The starting design was an antibody Fv whose two chains closed around an exposed loop of the target, bis(5'-nucleosyl)-tetraphosphatase [asymmetrical], and spread onto the surfaces on either side.

Target sequence: MKTVHEYSAGSIIYRINKNEIEFLLVQSMLNRTWGFPKGHLEAGENNVQAAKREVYEEVGLRPNYDFNFKESLTYKITRDRLKTVTLFLSEFIPTQKIKLQKSEIGASKWVNLEEASKCLHYEELNEAQDYIKNEISR

Starting design: VH: QVQLQQWGAGLLKPSETLSLTCGVYGESFRNAFLSWVRQPPGKRLEWIGEIDPLETTYYHPSLKSRVTISLDMSKNQFSLNLTSVTAADTAVYFCARINTDDRYKDHPWGQGTLVTVSS VL: DIQMTQSPSFVSASVGDRVTITCRASQGVKDYLAWYQQKPGKAPKLVIYAIDNLGSGVPSRFSGSGSGTEFTLTISSLQPEDFATYYCQHSLGSVSFGQGTKLEIK

Folding the sequences together gives this model.
Amino acid sequence: MKTVHEYSAGSIIYRINKNEIEFLLVQSMLNRTWGFPKGHLEAGENNVQAAKREVYEEVGLRPNYDFNFKESLTYKITRDRLKTVTLFLSEFIPTQKIKLQKSEIGASKWVNLEEASKCLHYEELNEAQDYIKNEISR
Amino acid sequence: QVQLQQWGAGLLKPSETLSLTCGVYGESFRNAFLSWVRQPPGKRLEWIGEIDPLETTYYHPSLKSRVTISLDMSKNQFSLNLTSVTAADTAVYFCARINTDDRYKDHPWGQGTLVTVSS
Amino acid sequence: DIQMTQSPSFVSASVGDRVTITCRASQGVKDYLAWYQQKPGKAPKLVIYAIDNLGSGVPSRFSGSGSGTEFTLTISSLQPEDFATYYCQHSLGSVSFGQGTKLEIK
């Protein structure tokens, strides 16, 4: 039996609001879980290309990416299917407006780290928070 | 391991409000939909609705006007209120964590509470 | 809303038999398909998640398959503890359950 390996890419999108780091979460219309904007790579795409495309498609944003931050996670979907998700980091640009892709995204919400940690199982959030703090203090 | 336990009054008169509580033990609320499901005697399981850690709720359209699901993060508990009950609401009510995230493989259910609405 | 229809509604079988239960969805449900086992007076227990993955502690005689709108649960060699009612469930967009298949000893 051949194993199918799926690849998805997207971005952790943050903003600084009243001196607090907040992350943009999106709720999947498919399974109602909260997460970051992401989707499957198309033929010929690398992770950076897919992340930019999926972020724009799902939330209508062209944020300011920092590709020095990258986190990947691989896990089984079914017995024959593996999935690798790669997430980059990007800063929300306040002049842009969120425009949800209603067929895939049911809602979005800005949350701090504590709130995000309640509904996500991405241990990389602490790493993203620390990275952002270090970049700000430069 | 996550375990669910539920409690609440099981005998109601018509027009009263059903109120059930479910406690979540073993882990805190994480990346989970906390659902209420009921099963009328001899019939299929019926999803009532759910709440997530951000307190977003989804309710079955046929019950939306009468149902409220609430979350108390400080106690790791969530509750079901169903107003204006009738005999048609007689069922075993279950709380459950129905996890649709492909990273989580565990769907624990509470022990069930028989709720009878007298005629 | 996606409706789930199971067949057969009732199976009479002997210990050691191979049993197959079918679930059909009114529209595609992707990988968001699970099977539950429920015994009288008890809460449902997960058997299969994401079409073909065994739930925790579920014996290997259980297997799932299917895609699109048609899915099956198979028990390869029926044991006395397997007599129960089985439900399929989708969780794409919303949650709904099949009407159940009661598996009884012949």

All complexes were modelled, and all binding outcomes were predicted from them rather than measured. Residues were numbered sequentially along each chain.

At the centre, target L30 to T33 met light-chain Y32, L92 and G93 and heavy-chain F33 and T100, while heavy-chain E50 formed a salt bridge with target R32. On one flank, heavy-chain D52, P53 and L54 covered target W34, K118 and C119. On the other, light-chain D31 and N53 engaged the target stretch from I77 to R81. CDR-H3 reached target Y75 and H121. Each mutant was made from, and compared with, the best design so far, termed the template.

The heavy-chain A32→Y and D102→H mutant showed better predicted binding and became the template. Heavy-chain H102 lay against target I77, whereas the aspartate had hydrogen-bonded to target Y75, and light-chain D31 also gained contact with that isoleucine. Heavy-chain Y104 lost its hydrogen bond to target H121, and heavy-chain position 32 made no stable contact before or after. Better coverage of the hydrophobic isoleucine may have contributed.

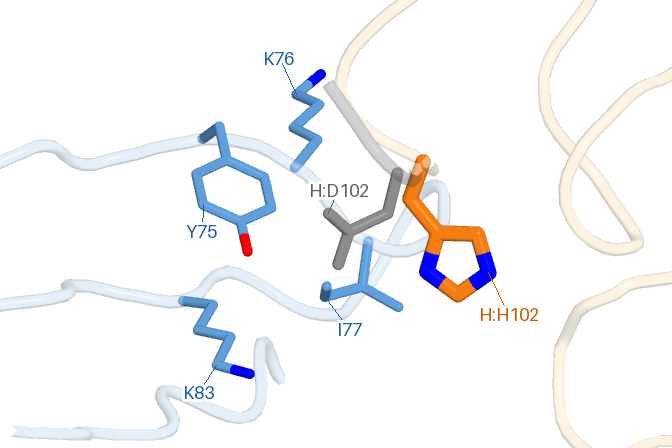
Heavy-chain D102→H near target Y75, K76, I77 and K83, with the old side chain gray, the new one orange and target residues blue. The close-ups each come from a single predicted structure, whose polar contacts are dashed; the text follows the consensus of the predictions, so the two can differ.

With heavy-chain Y58→F and T100→S and light-chain D52→R and L92→K in place, the binder was predicted to underperform the template. The first three substitutions removed hydrogen bonds to target Q27, the N31 backbone and the R79 backbone, respectively, while light-chain K92 still touched target L30. The new arginine also brought positive charge near target R79, plausibly a poor match.

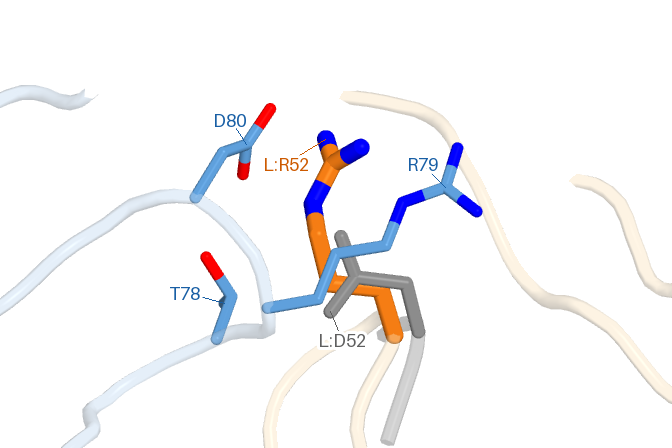
Light-chain D52→R beside target T78, R79 and D80.

When heavy-chain P53→Q and R103→M and light-chain S94→D were introduced, predicted binding was impaired. The glutamine kept the proline's contact with target K118 but not C119. The methionine only grazed target L73, where the arginine had rested against L73, Y75 and Y122. Light-chain position 94 stayed peripheral.

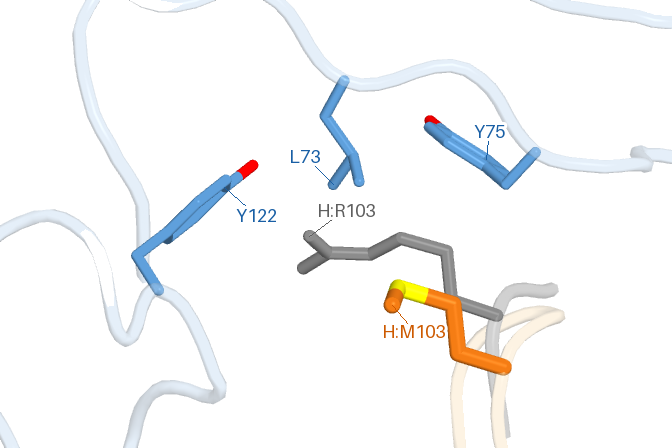
Heavy-chain R103→M with target L73, Y75 and Y122.

Modelled with the target, the heavy-chain D101→E and R103→Y mutant appeared to be a weaker binder. The longer glutamate gained a hydrogen bond to target T33, and the tyrosine kept target Y75 while exchanging L73 and Y122 for H121. However, heavy-chain E50 lost its packing against target R32, and heavy-chain T100 its bond to the target N31 backbone. These central losses may have outweighed the gains.

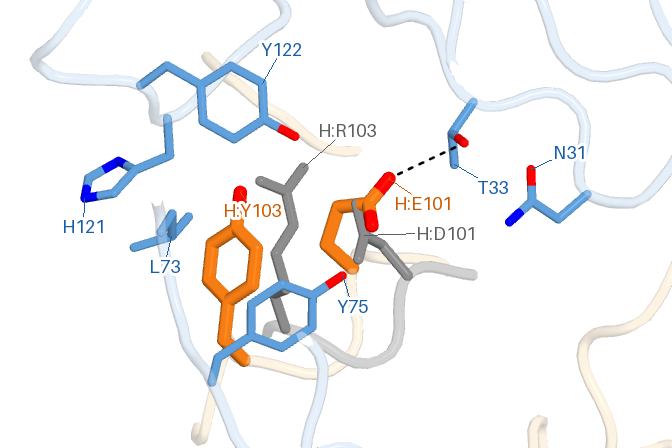
Heavy-chain R103→Y and D101→E among target N31, T33, Y75 and H121.

Heavy-chain D101→E and R103→G, combined with light-chain K30→L and D52→S, sharply reduced predicted affinity. No reliable pose emerged, so new contacts could not be assigned. Glycine removed the side chain that had covered target L73, Y75 and Y122, and serine replaced an aspartate bonded to the target R79 backbone, possibly loosening both regions at once.

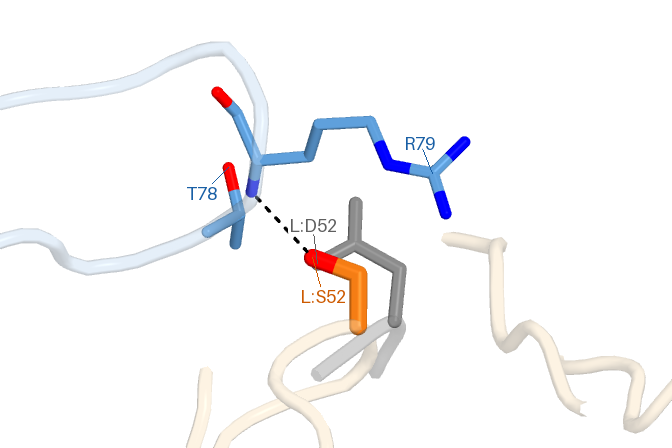
Light-chain D52→S near target T78 and R79.

The mutant carrying heavy-chain F33→S and light-chain D52→S showed poorer predicted binding. Neither serine held a stable contact, whereas the phenylalanine had touched target T33 and the aspartate target T78 and R79. Light-chain D31 and N53 also lost their hold on target I77, suggesting that the disturbance spread to neighbouring residues.

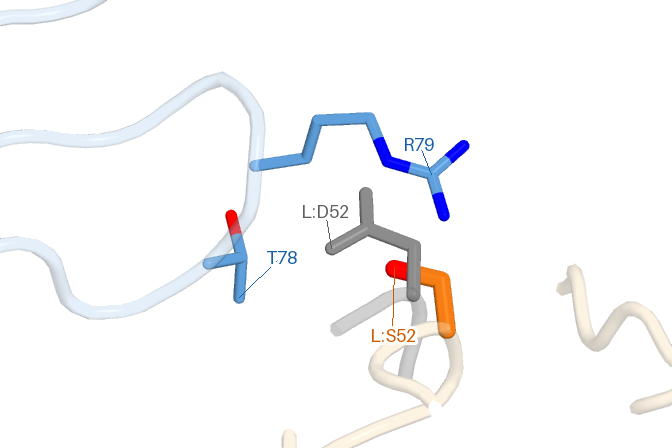
Target T78 and R79 alongside light-chain D52→S.

With heavy-chain T100→Q and R103→M in place, the binder roughly matched the template in predicted binding, and the template was kept. The glutamine lost the threonine's hydrogen bond to the target N31 backbone, while the methionine retained target L73 and Y75 but not Y122. Neither that bond nor the arginine's charge seemed essential here.

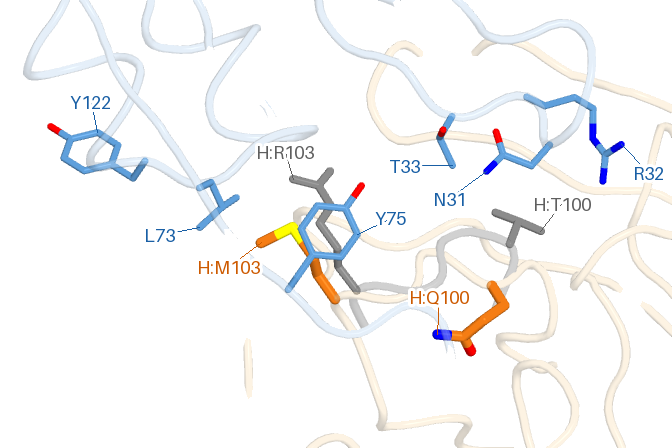
Heavy-chain R103→M and T100→Q with target N31, L73, Y75 and Y122.

Introducing heavy-chain N31→Y with light-chain K30→W and Y32→S impaired predicted binding. The new tyrosine added contact with target H121 and the tryptophan settled against target L30, but the serine no longer reached target N31. Heavy-chain T100 also lost its bond to that residue, and heavy-chain R103 left target Y75. Added aromatic surface apparently did not compensate.

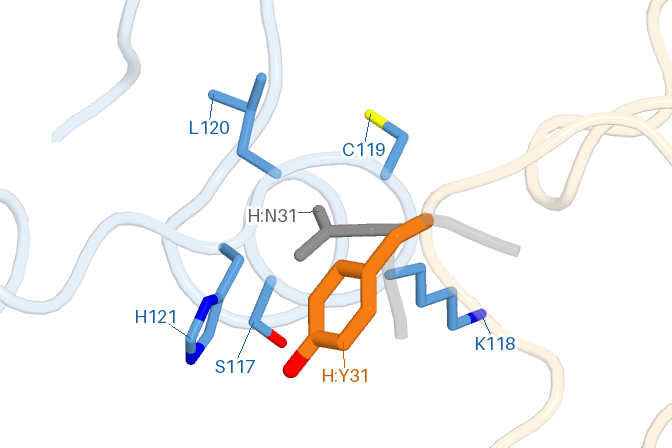
Heavy-chain N31→Y beside target S117 to H121.

The mutant with heavy-chain D52→Y and L54→Y and light-chain N53→S and L92→Q appeared, when modelled, to be a far weaker binder. It could not be placed with confidence. In the template, heavy-chain D52 hydrogen-bonded to target W34 and heavy-chain L54 fitted against target W34, V111 and C119, a site that two tyrosines may have overfilled. The replaced light-chain residues had engaged target I77 and L30.

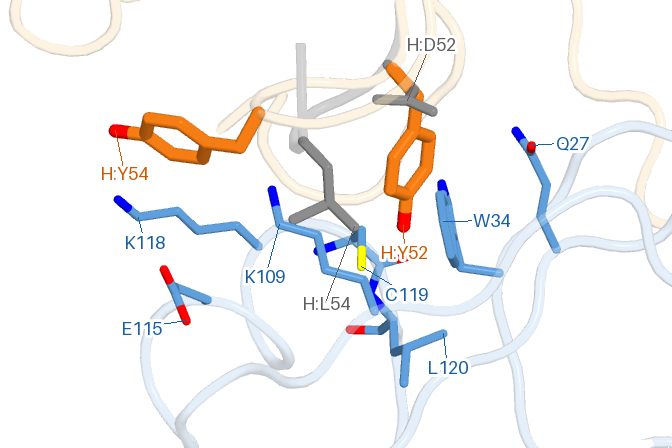
Heavy-chain L54→Y and D52→Y, laid onto the template's pose, near target Q27, W34, E115 and C119.

The substitutions heavy-chain R103→Y and light-chain A50→W and G93→R enhanced predicted affinity, and all were carried forward. The tryptophan covered target I77, which alanine had scarcely reached. Light-chain R93 preserved the glycine's backbone hydrogen bonds to target L30 and R32 and added packing against that leucine, as did light-chain K30. Heavy-chain position 103 moved from target L73, Y75 and Y122 to H121, and heavy-chain H102 shifted from target I77 to Y75. Fuller burial of target L30 and I77 was a plausible explanation, although no substitution was isolated.

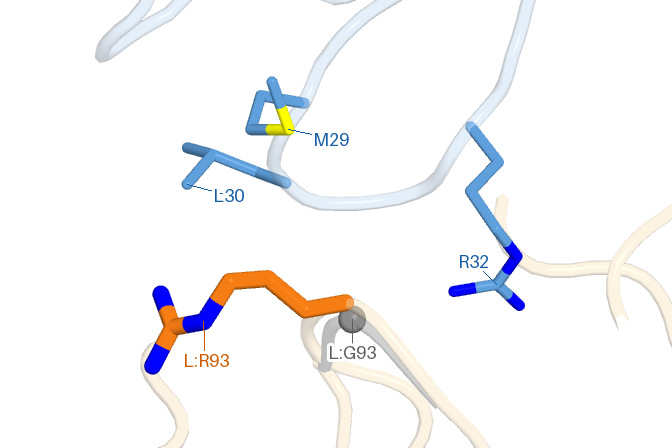
Light-chain G93→R with target M29, L30 and R32.

The heavy-chain L54→M and Y58→N plus light-chain I51→F mutant showed poorer predicted binding. Methionine kept target W34 and C119 and added K109, but asparagine gave up the tyrosine's contacts with target Q27 and most of its contact with R32. Phenylalanine lay less closely against target T78 than isoleucine had, and neighbouring light-chain D52 lost target R79, perhaps because the ring displaced the loop.

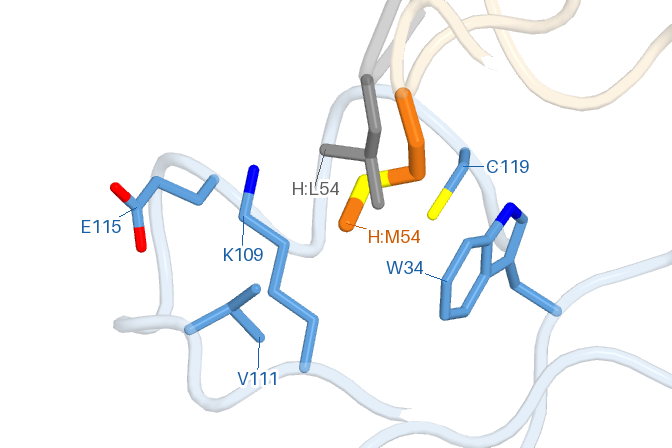
Heavy-chain L54→M among target W34, K109, V111 and C119.

With heavy-chain P53→G, Y58→N and Y103→R and light-chain W50→A in place, the binder was predicted to underperform the template. Glycine, asparagine and alanine largely gave up packing against target K118, R32 and I77, respectively, and the restored arginine moved from target H121 to Y75. Heavy-chain N31 also lost its backbone bond to target K118. Thinner packing across several sites was a likely cause.

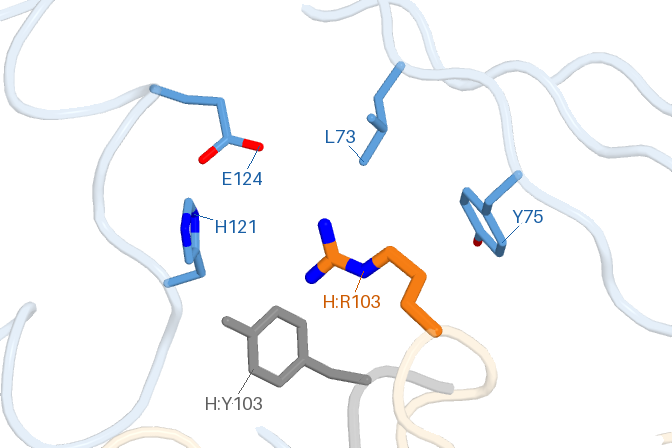
Heavy-chain Y103→R near target L73, Y75, H121 and E124.

When heavy-chain Y104→R and light-chain Y32→V were introduced, predicted binding was severely impaired. The tyrosines had rested against target H121 and N31, respectively, and neither replacement made a lasting contact. A broad ring can lie against an imidazole or an amide, a fit that flexible arginine and short valine probably could not reproduce.

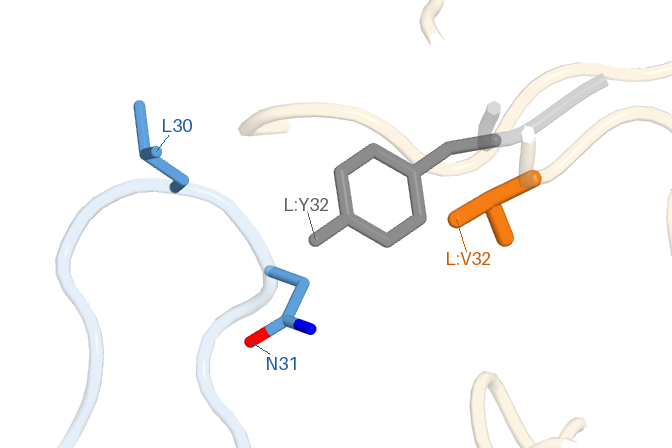
Light-chain Y32→V beside target L30 and N31.

In the modelled complex, the heavy-chain Y103→G and light-chain Y32→G mutant appeared to bind more weakly. Removing the rings abolished their contacts with target H121 and N31. Light-chain K30 also left target L30, and heavy-chain N31 lost its backbone bond to target K118. This again suggested a need for aromatic packing at one or both sites.

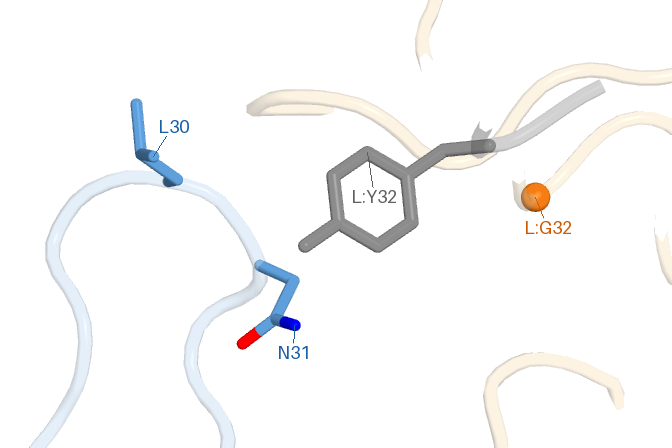
Light-chain Y32→G with target L30 and N31.

Heavy-chain Y58→K, N99→D and D101→E, together with light-chain L92→V, enhanced predicted affinity and gave the new template. The glutamate hydrogen-bonded to target N31 and T33, where the shorter aspartate had only brushed T33. Lysine kept contact with target R32 but not Q27, valine still touched target L30, and heavy-chain position 99 remained without a stable contact. Light-chain Y32 gained a bond to target N31 and packing against L30, while light-chain S91 replaced R93 as a backbone partner of target R32. The richer central network may have explained the gain, but heavy-chain D101→E had also appeared in poorer mutants, so any benefit probably depended on context.

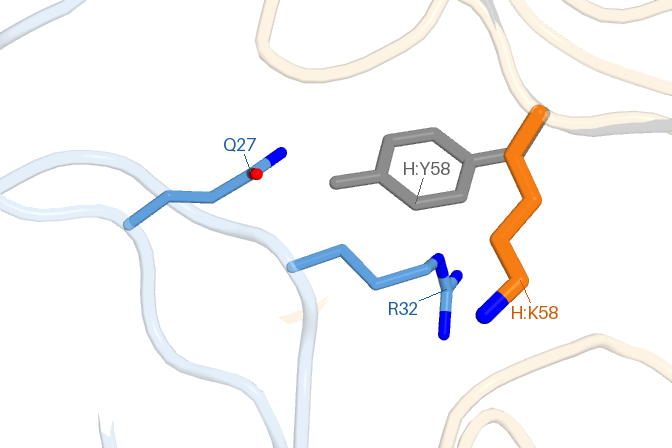
Heavy-chain Y58→K near target Q27 and R32.

The mutant bearing heavy-chain Y32→W, L54→P and Y103→S and light-chain D52→N showed far poorer predicted binding. Its pose was too uncertain for contacts to explain the result. The original residues had all touched the target, the leucine at W34 and C119, where proline would offer less reach and might distort the binder's loop.

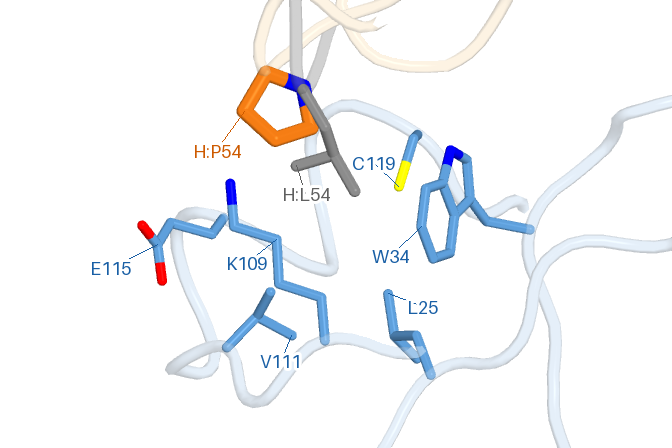
Heavy-chain L54→P, laid onto the template's pose, with target L25, W34, V111 and C119.

With heavy-chain Y103→R and light-chain D31→E and N53→D in place, the binder was predicted to fall far below the template. Arginine retained target H121, and glutamate kept both target I77 and the salt bridge to R81. Light-chain D53, however, lost the hydrogen bond to the target I77 backbone, possibly because a carboxylate cannot donate one as an amide can. Heavy-chain H102 and light-chain W50 also withdrew from target Y75, and light-chain I51 from target T78.

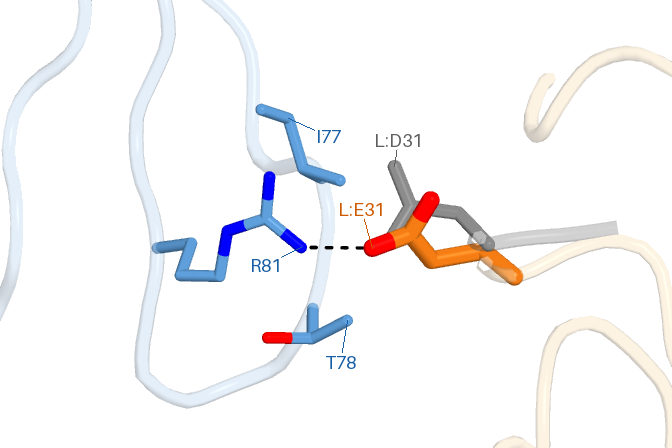
Light-chain D31→E beside target I77, T78 and R81.

The best design overall carried heavy-chain A32→Y, Y58→K, N99→D, D101→E, D102→H and R103→Y, with light-chain A50→W, L92→V and G93→R. Its interface was modelled with confidence, and it was predicted to bind far better than the starting design.

Final design: VH: QVQLQQWGAGLLKPSETLSLTCGVYGESFRNYFLSWVRQPPGKRLEWIGEIDPLETTKYHPSLKSRVTISLDMSKNQFSLNLTSVTAADTAVYFCARIDTEHYYKDHPWGQGTLVTVSS VL: DIQMTQSPSFVSASVGDRVTITCRASQGVKDYLAWYQQKPGKAPKLVIYWIDNLGSGVPSRFSGSGSGTEFTLTISSLQPEDFATYYCQHSVRSVSFGQGTKLEIK

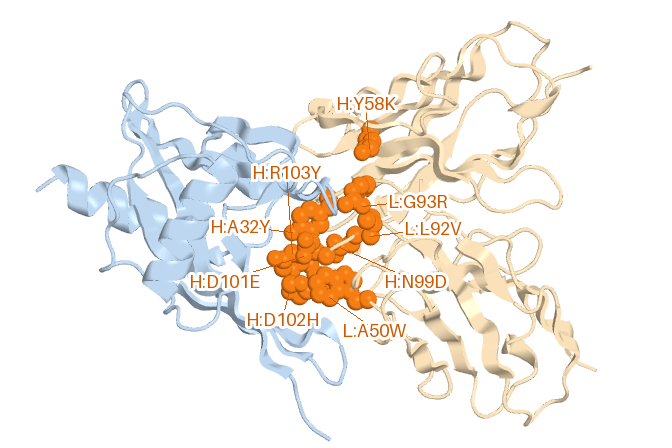
The whole final complex, with the target pale blue, the binder pale orange and side chains that differ from the start as orange spheres.

Because substitutions always came in groups, preferences at single positions remained inferences. At the centre, the predictions favored enclosing target L30 with light-chain Y32, V92 and R93 while satisfying the adjacent polar residues: an acid at heavy-chain 50 for target R32 and, in the final setting, glutamate at heavy-chain 101 for target N31 and T33. On one flank, they favored rings at light-chain 50 and heavy-chain 102 over the target Y75 and I77 patch, an acid at light-chain 31 for target R81, and light-chain D52 and N53 for bonds to the target backbone. On the other, they favored heavy-chain D52 bonded to target W34, compact nonpolar heavy-chain P53 and L54 against target C119, and tyrosines at heavy-chain 103 and 104 against target H121.

The predictions disfavored every combination that shrank light-chain Y32, replaced light-chain D52 or N53, or altered heavy-chain P53 or L54, as well as those that removed the ring of heavy-chain F33 or Y104. The hydrogen bond to target Q27 appeared dispensable, and new contacts seemed to help only when the hold on the central loop and both flanks was preserved.